# Side-chain swaps in a minibinder for a cyanobacterial response regulator

The target is a Cyanophyceae response regulator with CheY-like receiver, AAA-type ATPase and DNA-binding domains.

Target sequence, possibly a single domain: MNDKLVLVVDDEITVREVVQICLEDLGGWRVLLAPSAQEGLKLAATEQPDAIVLDISMPGMDGFAFLDRLKKNPQSQSIPVVLLTAKALWFTPHQLQQLEVAGAISKPFNSLTLSQMIATMLGWE

Starting minibinder: MKIIYKEGDKIIVNGVIIYGNEIIFEDEIIGEELVEIFESLNIPYIEKNKKIRAKKIPKRYILFIAYHLLVLFEELENQ

Backbone model:
Amino acid sequence: MNDKLVLVVDDEITVREVVQICLEDLGGWRVLLAPSAQEGLKLAATEQPDAIVLDISMPGMDGFAFLDRLKKNPQSQSIPVVLLTAKALWFTPHQLQQLEVAGAISKPFNSLTLSQMIATMLGWE
Amino acid sequence: MKIIYKEGDKIIVNGVIIYGNEIIFEDEIIGEELVEIFESLNIPYIEKNKKIRAKKIPKRYILFIAYHLLVLFEELENQ
């Protein structure tokens, strides 16, 4: 269960660095970082991670466009997504189902429990 | 409002001082949280007299510690 590869897509360097520690050092997973939706789409297709952690409020290409493109690409369409966003409380369960994401975690998040929360949402461990 | 700022070689998060390989705090709850962080990250430390001292706090963990403290203070403020 510790052989997971997780792609983190977030434009904030501080968040990417903190989340990497949460998932690698505390969670025991491997992590790829993408600073933009475009880079995230590229890495999702080429590296085929076991999950994606996504901030849908990134500037430029927003996270909704990211999700749509993930689903349309056979190389990435089955990769589960967990949202990590300041807008998590704006989503009803119905809206989350429409987005086909495994769950949503609000920013700010608990750094000590983040990996466990993600694992629970994904049915890992 | 919580503030992270640098004052010389110190990083200060709402009264918690991170300086070199030491963290100085005023509140037992903050101390307990810092101990949990150090144990979770496997950083050897001594905690005494409202101070945590390590032989080395890896630089990559300084940002993590500061972020966690910021979130913790925000949670306490909202209670």

None of these binders has been made or assayed, so all structures and binding outcomes are predictions.

## The binder's second helix

Trial 1 applies Phe64→Leu/Val71→Ala/Glu74→Leu to the starting binder, and predicted binding is stronger. Leu64 keeps target Ile21 and Ser111 but gives up Leu26, while binder Leu63 and His68 gain contact with target Val18 and Ser111, respectively. Ala71 still meets target Pro108, and Leu74 rests against that nonpolar ring, which glutamate only grazed. No single swap can be credited, and all three carry forward in the incumbent, the best design so far.

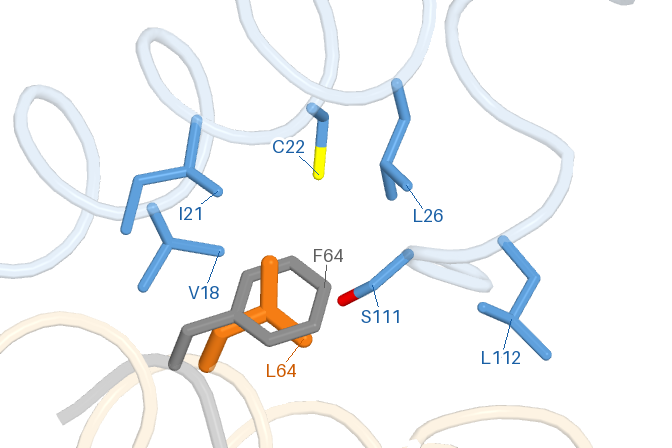
Phe64→Leu, with the old side chain gray, the new one orange and target residues including Ile21, Leu26 and Ser111 blue. These views use one predicted model apiece and draw its polar contacts as dashes; the discussion ignores those that don't recur across predictions.

Trial 2, Leu41→Val/Leu64→Ile/His68→Thr, scores far below the incumbent. No reliable complex emerges. In the incumbent, Leu41 touches target Leu26 and His68 hydrogen-bonds to the backbone of target Ser111. All three replacements branch at the beta carbon, which may suit these helical sites poorly.

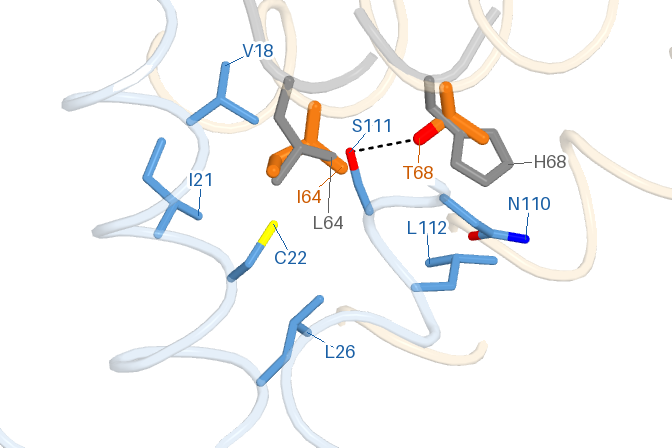
Leu64→Ile/His68→Thr beside target Ile21, Ser111 and Leu112.

## Around target Ile21, Asp25 and Leu26

In trial 3, Glu36→Ile/Leu41→Tyr/Arg60→Thr, predicted affinity decreases. Tyr41 extends from target Leu26 to Ile21 and Asp25, but Thr60 loses the salt bridge to Asp25 and Ile36 hardly reaches target Leu112. Binder Leu63 also leaves target Thr14, Glu17 and Val18. These losses plausibly outweigh the tyrosine's wider reach.

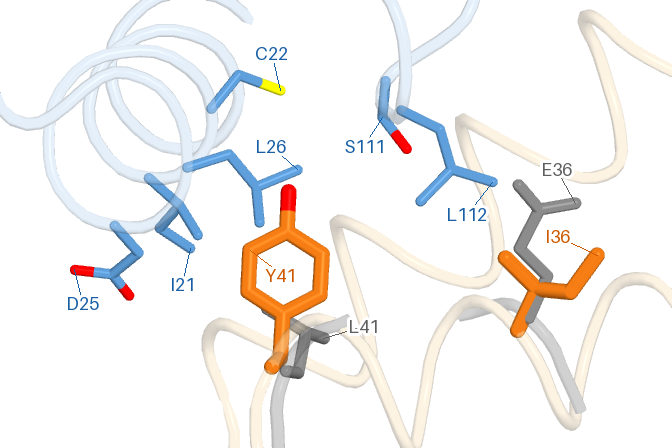
Leu41→Tyr/Glu36→Ile near target Asp25, Leu26 and Leu112.

Trial 4 makes Ile37→Val/Leu63→Tyr/Leu64→Arg/Leu74→Phe, and predicted binding is much weaker. The binder cannot be placed with confidence. One suspect is Arg64, which brings a charge to where leucine met the hydrophobic target Ile21.

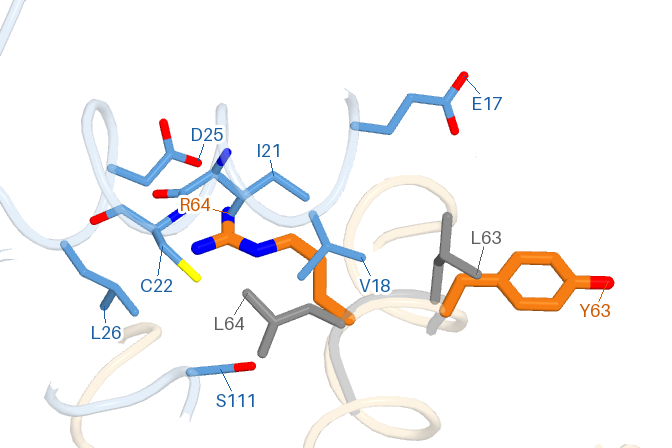
Leu64→Arg/Leu63→Tyr overlaid on the incumbent's pose, with target Glu17, Val18 and Ile21.

With Leu41→Phe/Tyr61→Phe/Leu64→Glu in trial 5, predicted affinity decreases sharply. The binding geometry is again uncertain. Phe61 lacks the hydroxyl that bonded to target Asp25, and burying Glu64 against target Ile21 would probably be costly.

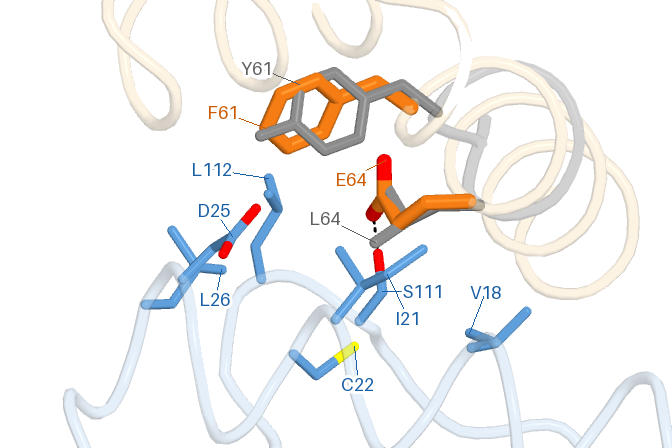
Leu64→Glu/Tyr61→Phe with target Ile21, Asp25 and Ser111.

Trial 6, Glu36→Pro/Ser40→Asp/Arg60→Glu/Tyr67→Leu, scores far below the incumbent. Without a dependable structure, several causes remain possible. Proline can disrupt the binder's first helix, Glu60 could repel target Asp25, and Leu67 lacks the ring that spanned target Val18, Pro108 and Phe109.

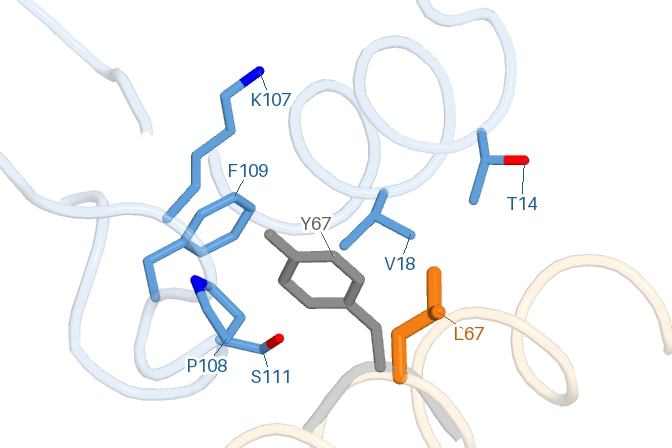
Tyr67→Leu superimposed on the incumbent's pose, near target Val18, Pro108 and Phe109.

## Between the target helix and loop

Trial 7 introduces Glu33→Ala/Ser40→Ala/Leu41→Lys/Leu63→Tyr, giving much weaker predicted binding. Its contacts cannot be read reliably. Lysine may be a poor partner for target Leu26, and tyrosine may be too bulky where Leu63 lay against target Thr14, Glu17 and Val18.

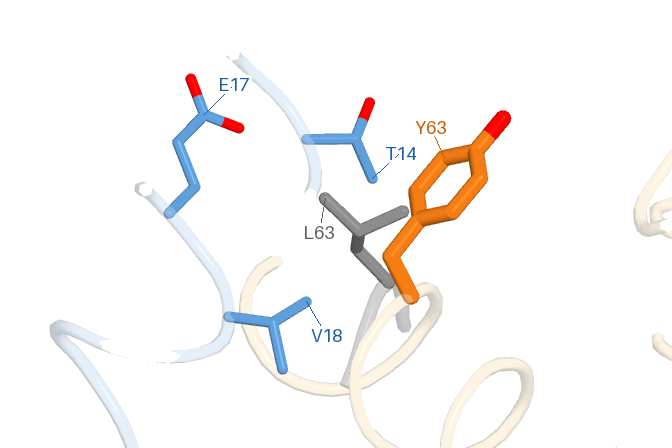
Leu63→Tyr beside target Thr14, Glu17 and Val18.

For trial 8, Leu64→Phe/His68→Lys/Leu70→Gln, predicted affinity decreases steeply. Phe64 adds target Cys22, Leu26 and Leu112, yet binder Leu63 loses target Glu17 and Val18. Lys68 retains target Leu112 without the hydrogen bond to Ser111, and position 70 stays off the target. The larger ring may gain its contacts at its neighbors' expense.

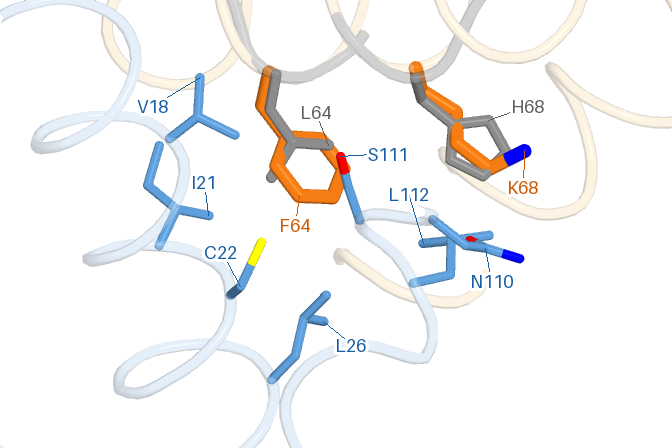
Leu64→Phe/His68→Lys among target Cys22, Leu26, Ser111 and Leu112.

Trial 9, Leu64→Val/Tyr67→Trp/His68→Tyr, scores below the incumbent. Trp67 adds target Val15 and a hydrogen bond to the Phe109 backbone, while Val64 reaches target Val18 and bonds to Ser111 through its own backbone. However, Tyr68 loses histidine's hydrogen bond, and binder Leu63 parts from target Glu17 and Val18. The new bonds apparently do not compensate.

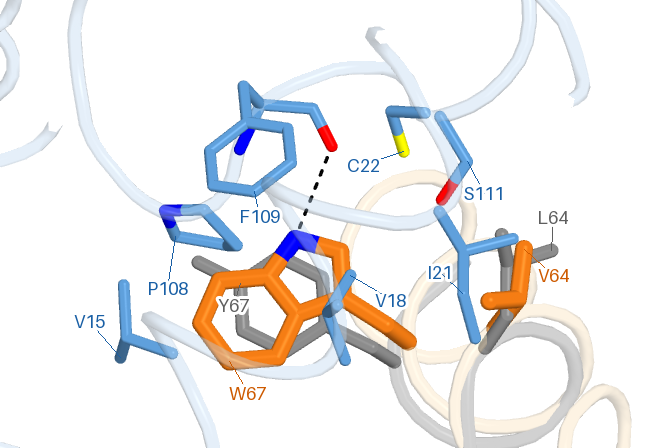
Tyr67→Trp/Leu64→Val with target Val15, Val18, Phe109 and Ser111.

## The flanks at target Asp25 and Leu112

Trial 10 makes Ile37→Val/Arg53→Ile/Arg60→Lys/Leu70→Met, and predicted affinity increases. Met70 reaches target Pro108, where leucine had no steady contact, a plausible gain from a long, flexible nonpolar chain. Lys60 keeps the salt bridge to target Asp25 while releasing Ile21, Val37 keeps target Leu112, and Ile53 has no lasting target partner. Although binder His68 no longer nestles against target Ser111, this becomes the incumbent.

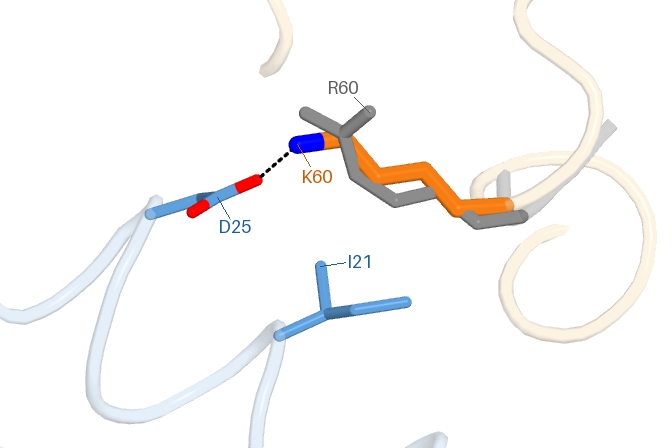
Arg60→Lys beside target Ile21 and Asp25.

With Glu36→Lys/Ser40→Ala/Leu72→Phe, trial 11 scores above the incumbent and replaces it. The swapped residues' contacts explain little: Lys36 draws back from target Leu112, Ala40 skims target Leu26 and Leu112 as serine did, and position 72 stays clear. The benefit may be indirect, since binder His68 regains its close fit and hydrogen bond to the backbone of target Ser111.

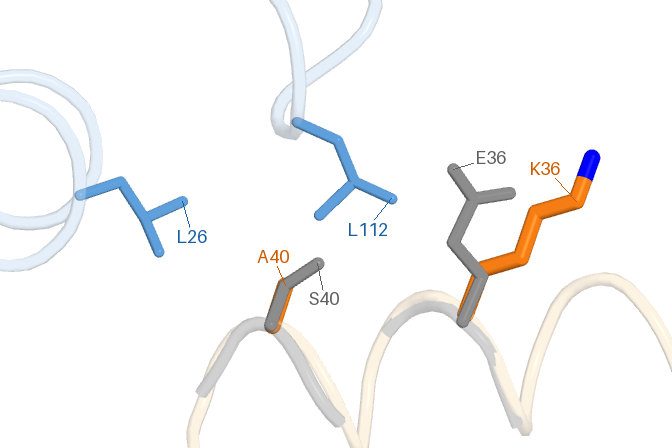
Ser40→Ala/Glu36→Lys near target Leu26 and Leu112.

In trial 12, Glu33→Met/Lys60→Tyr/Met70→Lys, predicted binding is far weaker. Tyr60 trades the salt bridge with target Asp25 for contact with Ile21, Lys70 loses target Pro108, and Met33 drops a marginal touch on target Leu112. The first two losses seem the likelier causes.

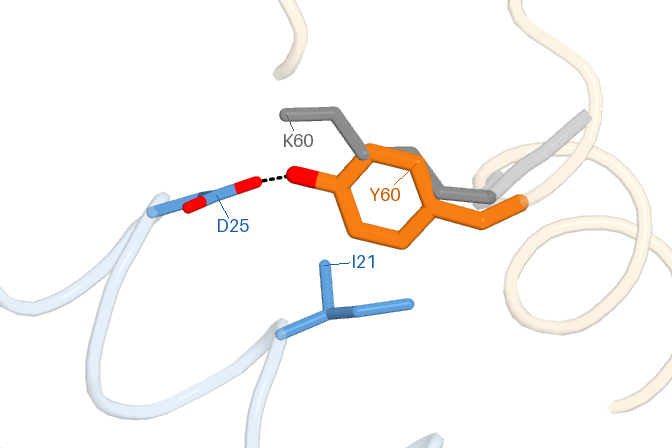
Lys60→Tyr with target Ile21 and Asp25.

Trial 13, Lys36→Leu/Val37→Ile/Leu41→Phe/Leu64→Phe, gives weaker predicted binding. Little changes at positions 36 and 37. Phe41 adds target Ile21 and Asp25, and Phe64 adds target Cys22, Leu26 and Leu112. These gains do not explain the decline, though two rings sharing target Ile21 and Leu26 might crowd each other.

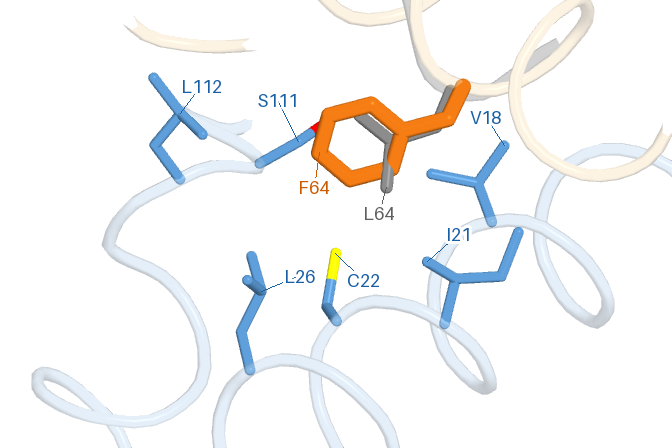
Leu64→Phe among target Ile21, Cys22, Leu26 and Leu112.

## The target loop from Pro108 to Leu112

Trial 14 brings Leu64→His/His68→Tyr/Asn78→Ala, and predicted affinity decreases. His64 hydrogen-bonds to target Ser111, and binder Tyr67 to the backbone of target Phe109. But Tyr68 holds only target Leu112, and binder Met70 leaves target Pro108; position 78 remains uninvolved. Those losses, plus the cost of burying a polar ring at 64, may outweigh the gains.

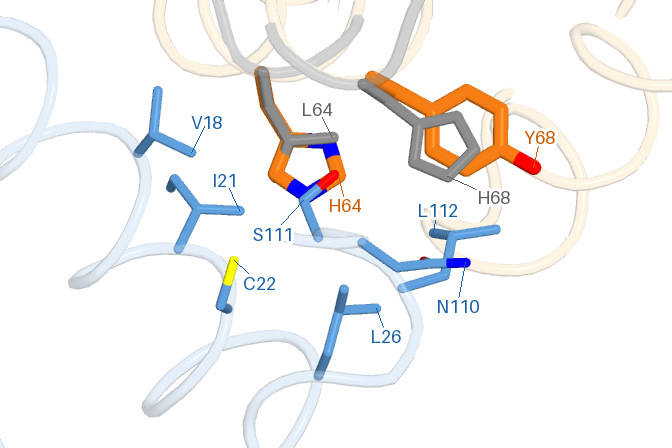
Leu64→His/His68→Tyr beside target Ile21, Ser111 and Leu112.

Trial 15, Lys60→Glu/His68→Trp/Leu74→Ala, scores far below the incumbent. Glu60 sets a negative charge beside target Asp25, and binder Tyr61 loses its hydrogen bond there. Trp68 keeps target Leu112 but not Ser111, while target Pro108 loses binder Met70 and is scarcely reached by Ala74. Repulsion and a less covered loop probably both contribute.

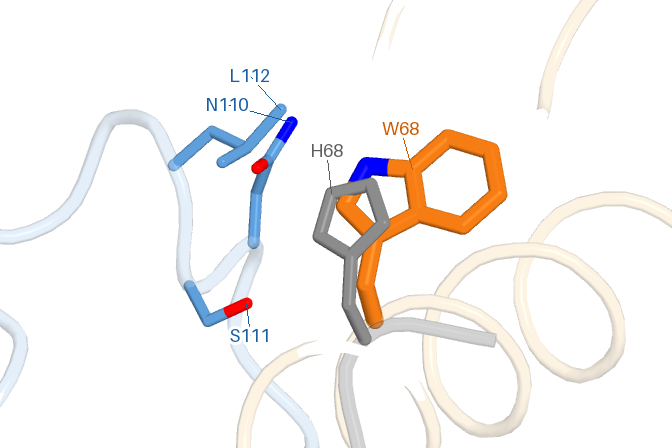
His68→Trp near target Asn110, Ser111 and Leu112.

## Across the face from target Glu17 to Asn110

In trial 16, Ala40→Ile/Leu41→Phe/Leu63→Lys, predicted affinity is essentially unchanged, and the incumbent stays. Ile40 settles against target Leu26 and Leu112, and Phe41 adds target Ile21 and Asp25. Lys63 exchanges contact with target Thr14 and Val18 for a salt bridge to Glu17. Gains and losses may cancel.

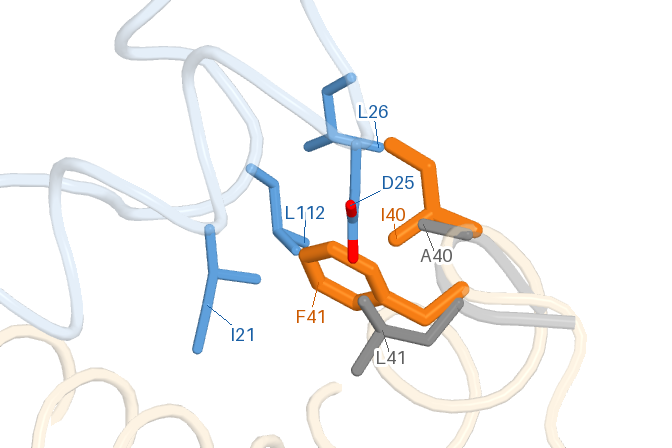
Leu41→Phe/Ala40→Ile with target Ile21, Asp25, Leu26 and Leu112.

After Leu41→Glu/Leu63→Met/Tyr67→Ile in trial 17, predicted binding is much weaker. No trustworthy arrangement is found. Glu41 would put a charge by the nonpolar target Leu26, and Ile67 probably cannot bridge target Val18, Pro108 and Phe109 as tyrosine does.

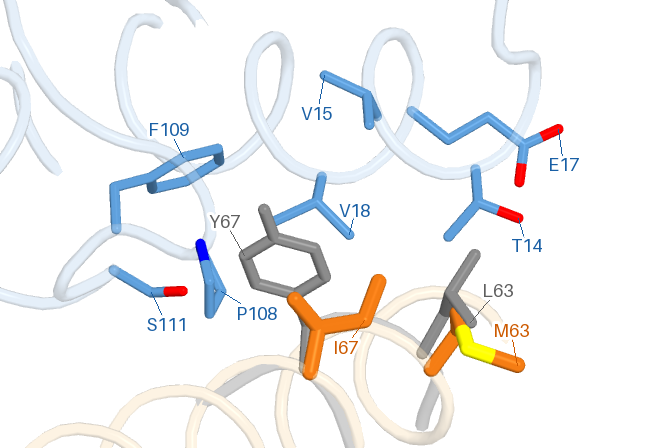
Tyr67→Ile/Leu63→Met placed on the incumbent's pose, with target Thr14, Val18, Pro108 and Phe109.

Trial 18, Ala40→Gln/Lys60→Tyr/Tyr61→Glu/Ala71→Tyr, scores far below the incumbent. Gln40 meets target Leu112, and Tyr71 adds target Phe109 and a hydrogen bond to Asn110. However, target Asp25 loses both polar partners and faces the like charge of binder Glu61, a likely penalty. Binder Leu63 and Met70 also lose their contacts.

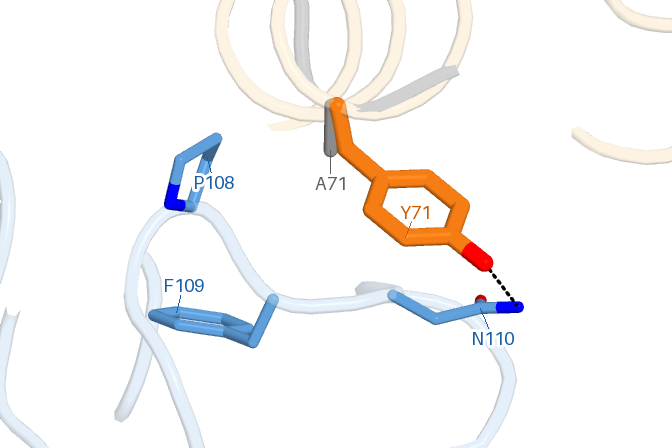
Ala71→Tyr beside target Pro108, Phe109 and Asn110.

## The whole interface

The best design comes from trial 11 and combines the swaps of trials 1, 10 and 11. Its predicted binding is far stronger than that of the starting binder, and its interface is modelled with confidence.

Final sequence: MKIIYKEGDKIIVNGVIIYGNEIIFEDEIIGEELVKVFEALNIPYIEKNKKIIAKKIPKKYILLIAYHLMAFFLELENQ

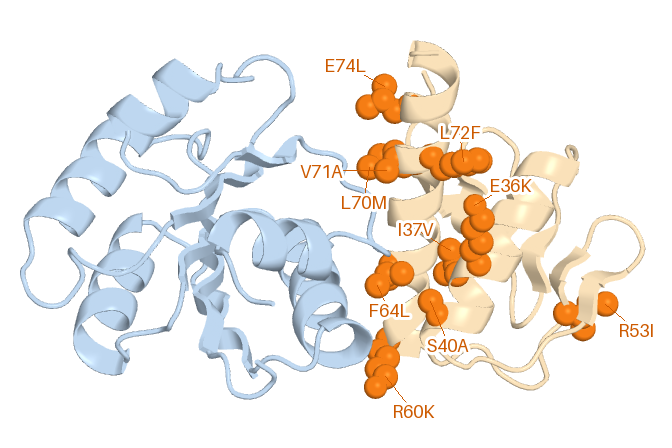
The final complex, with the target pale blue, the binder pale orange and side chains that differ from the start as orange spheres.

Since every trial combines swaps, preferences at single positions are inferences. The predictions favor a hydrophobic center of moderate bulk: Leu64 against target Ile21 and Ser111, Leu41 on target Leu26, Val37 on target Leu112, and Leu63 on target Thr14 and Val18. Phe41 and Lys63 appear tolerated together with Ile40.

At target Asp25, they favor a positive residue at binder position 60 and the hydrogen-bonding Tyr61. Along the target loop, they favor the aromatic Tyr67 over target Pro108 and Phe109, His68 bonded to the backbone of target Ser111, and nonpolar Met70, Ala71 and Leu74 around target Pro108.

The predictions disfavor designs with acidic residues at binder positions 60 or 61, charges at 41 or 64, aromatic or beta-branched residues at 64, or replacements for Tyr67 and His68. Extra contacts from larger side chains do not reliably increase predicted affinity, especially when existing contacts are lost.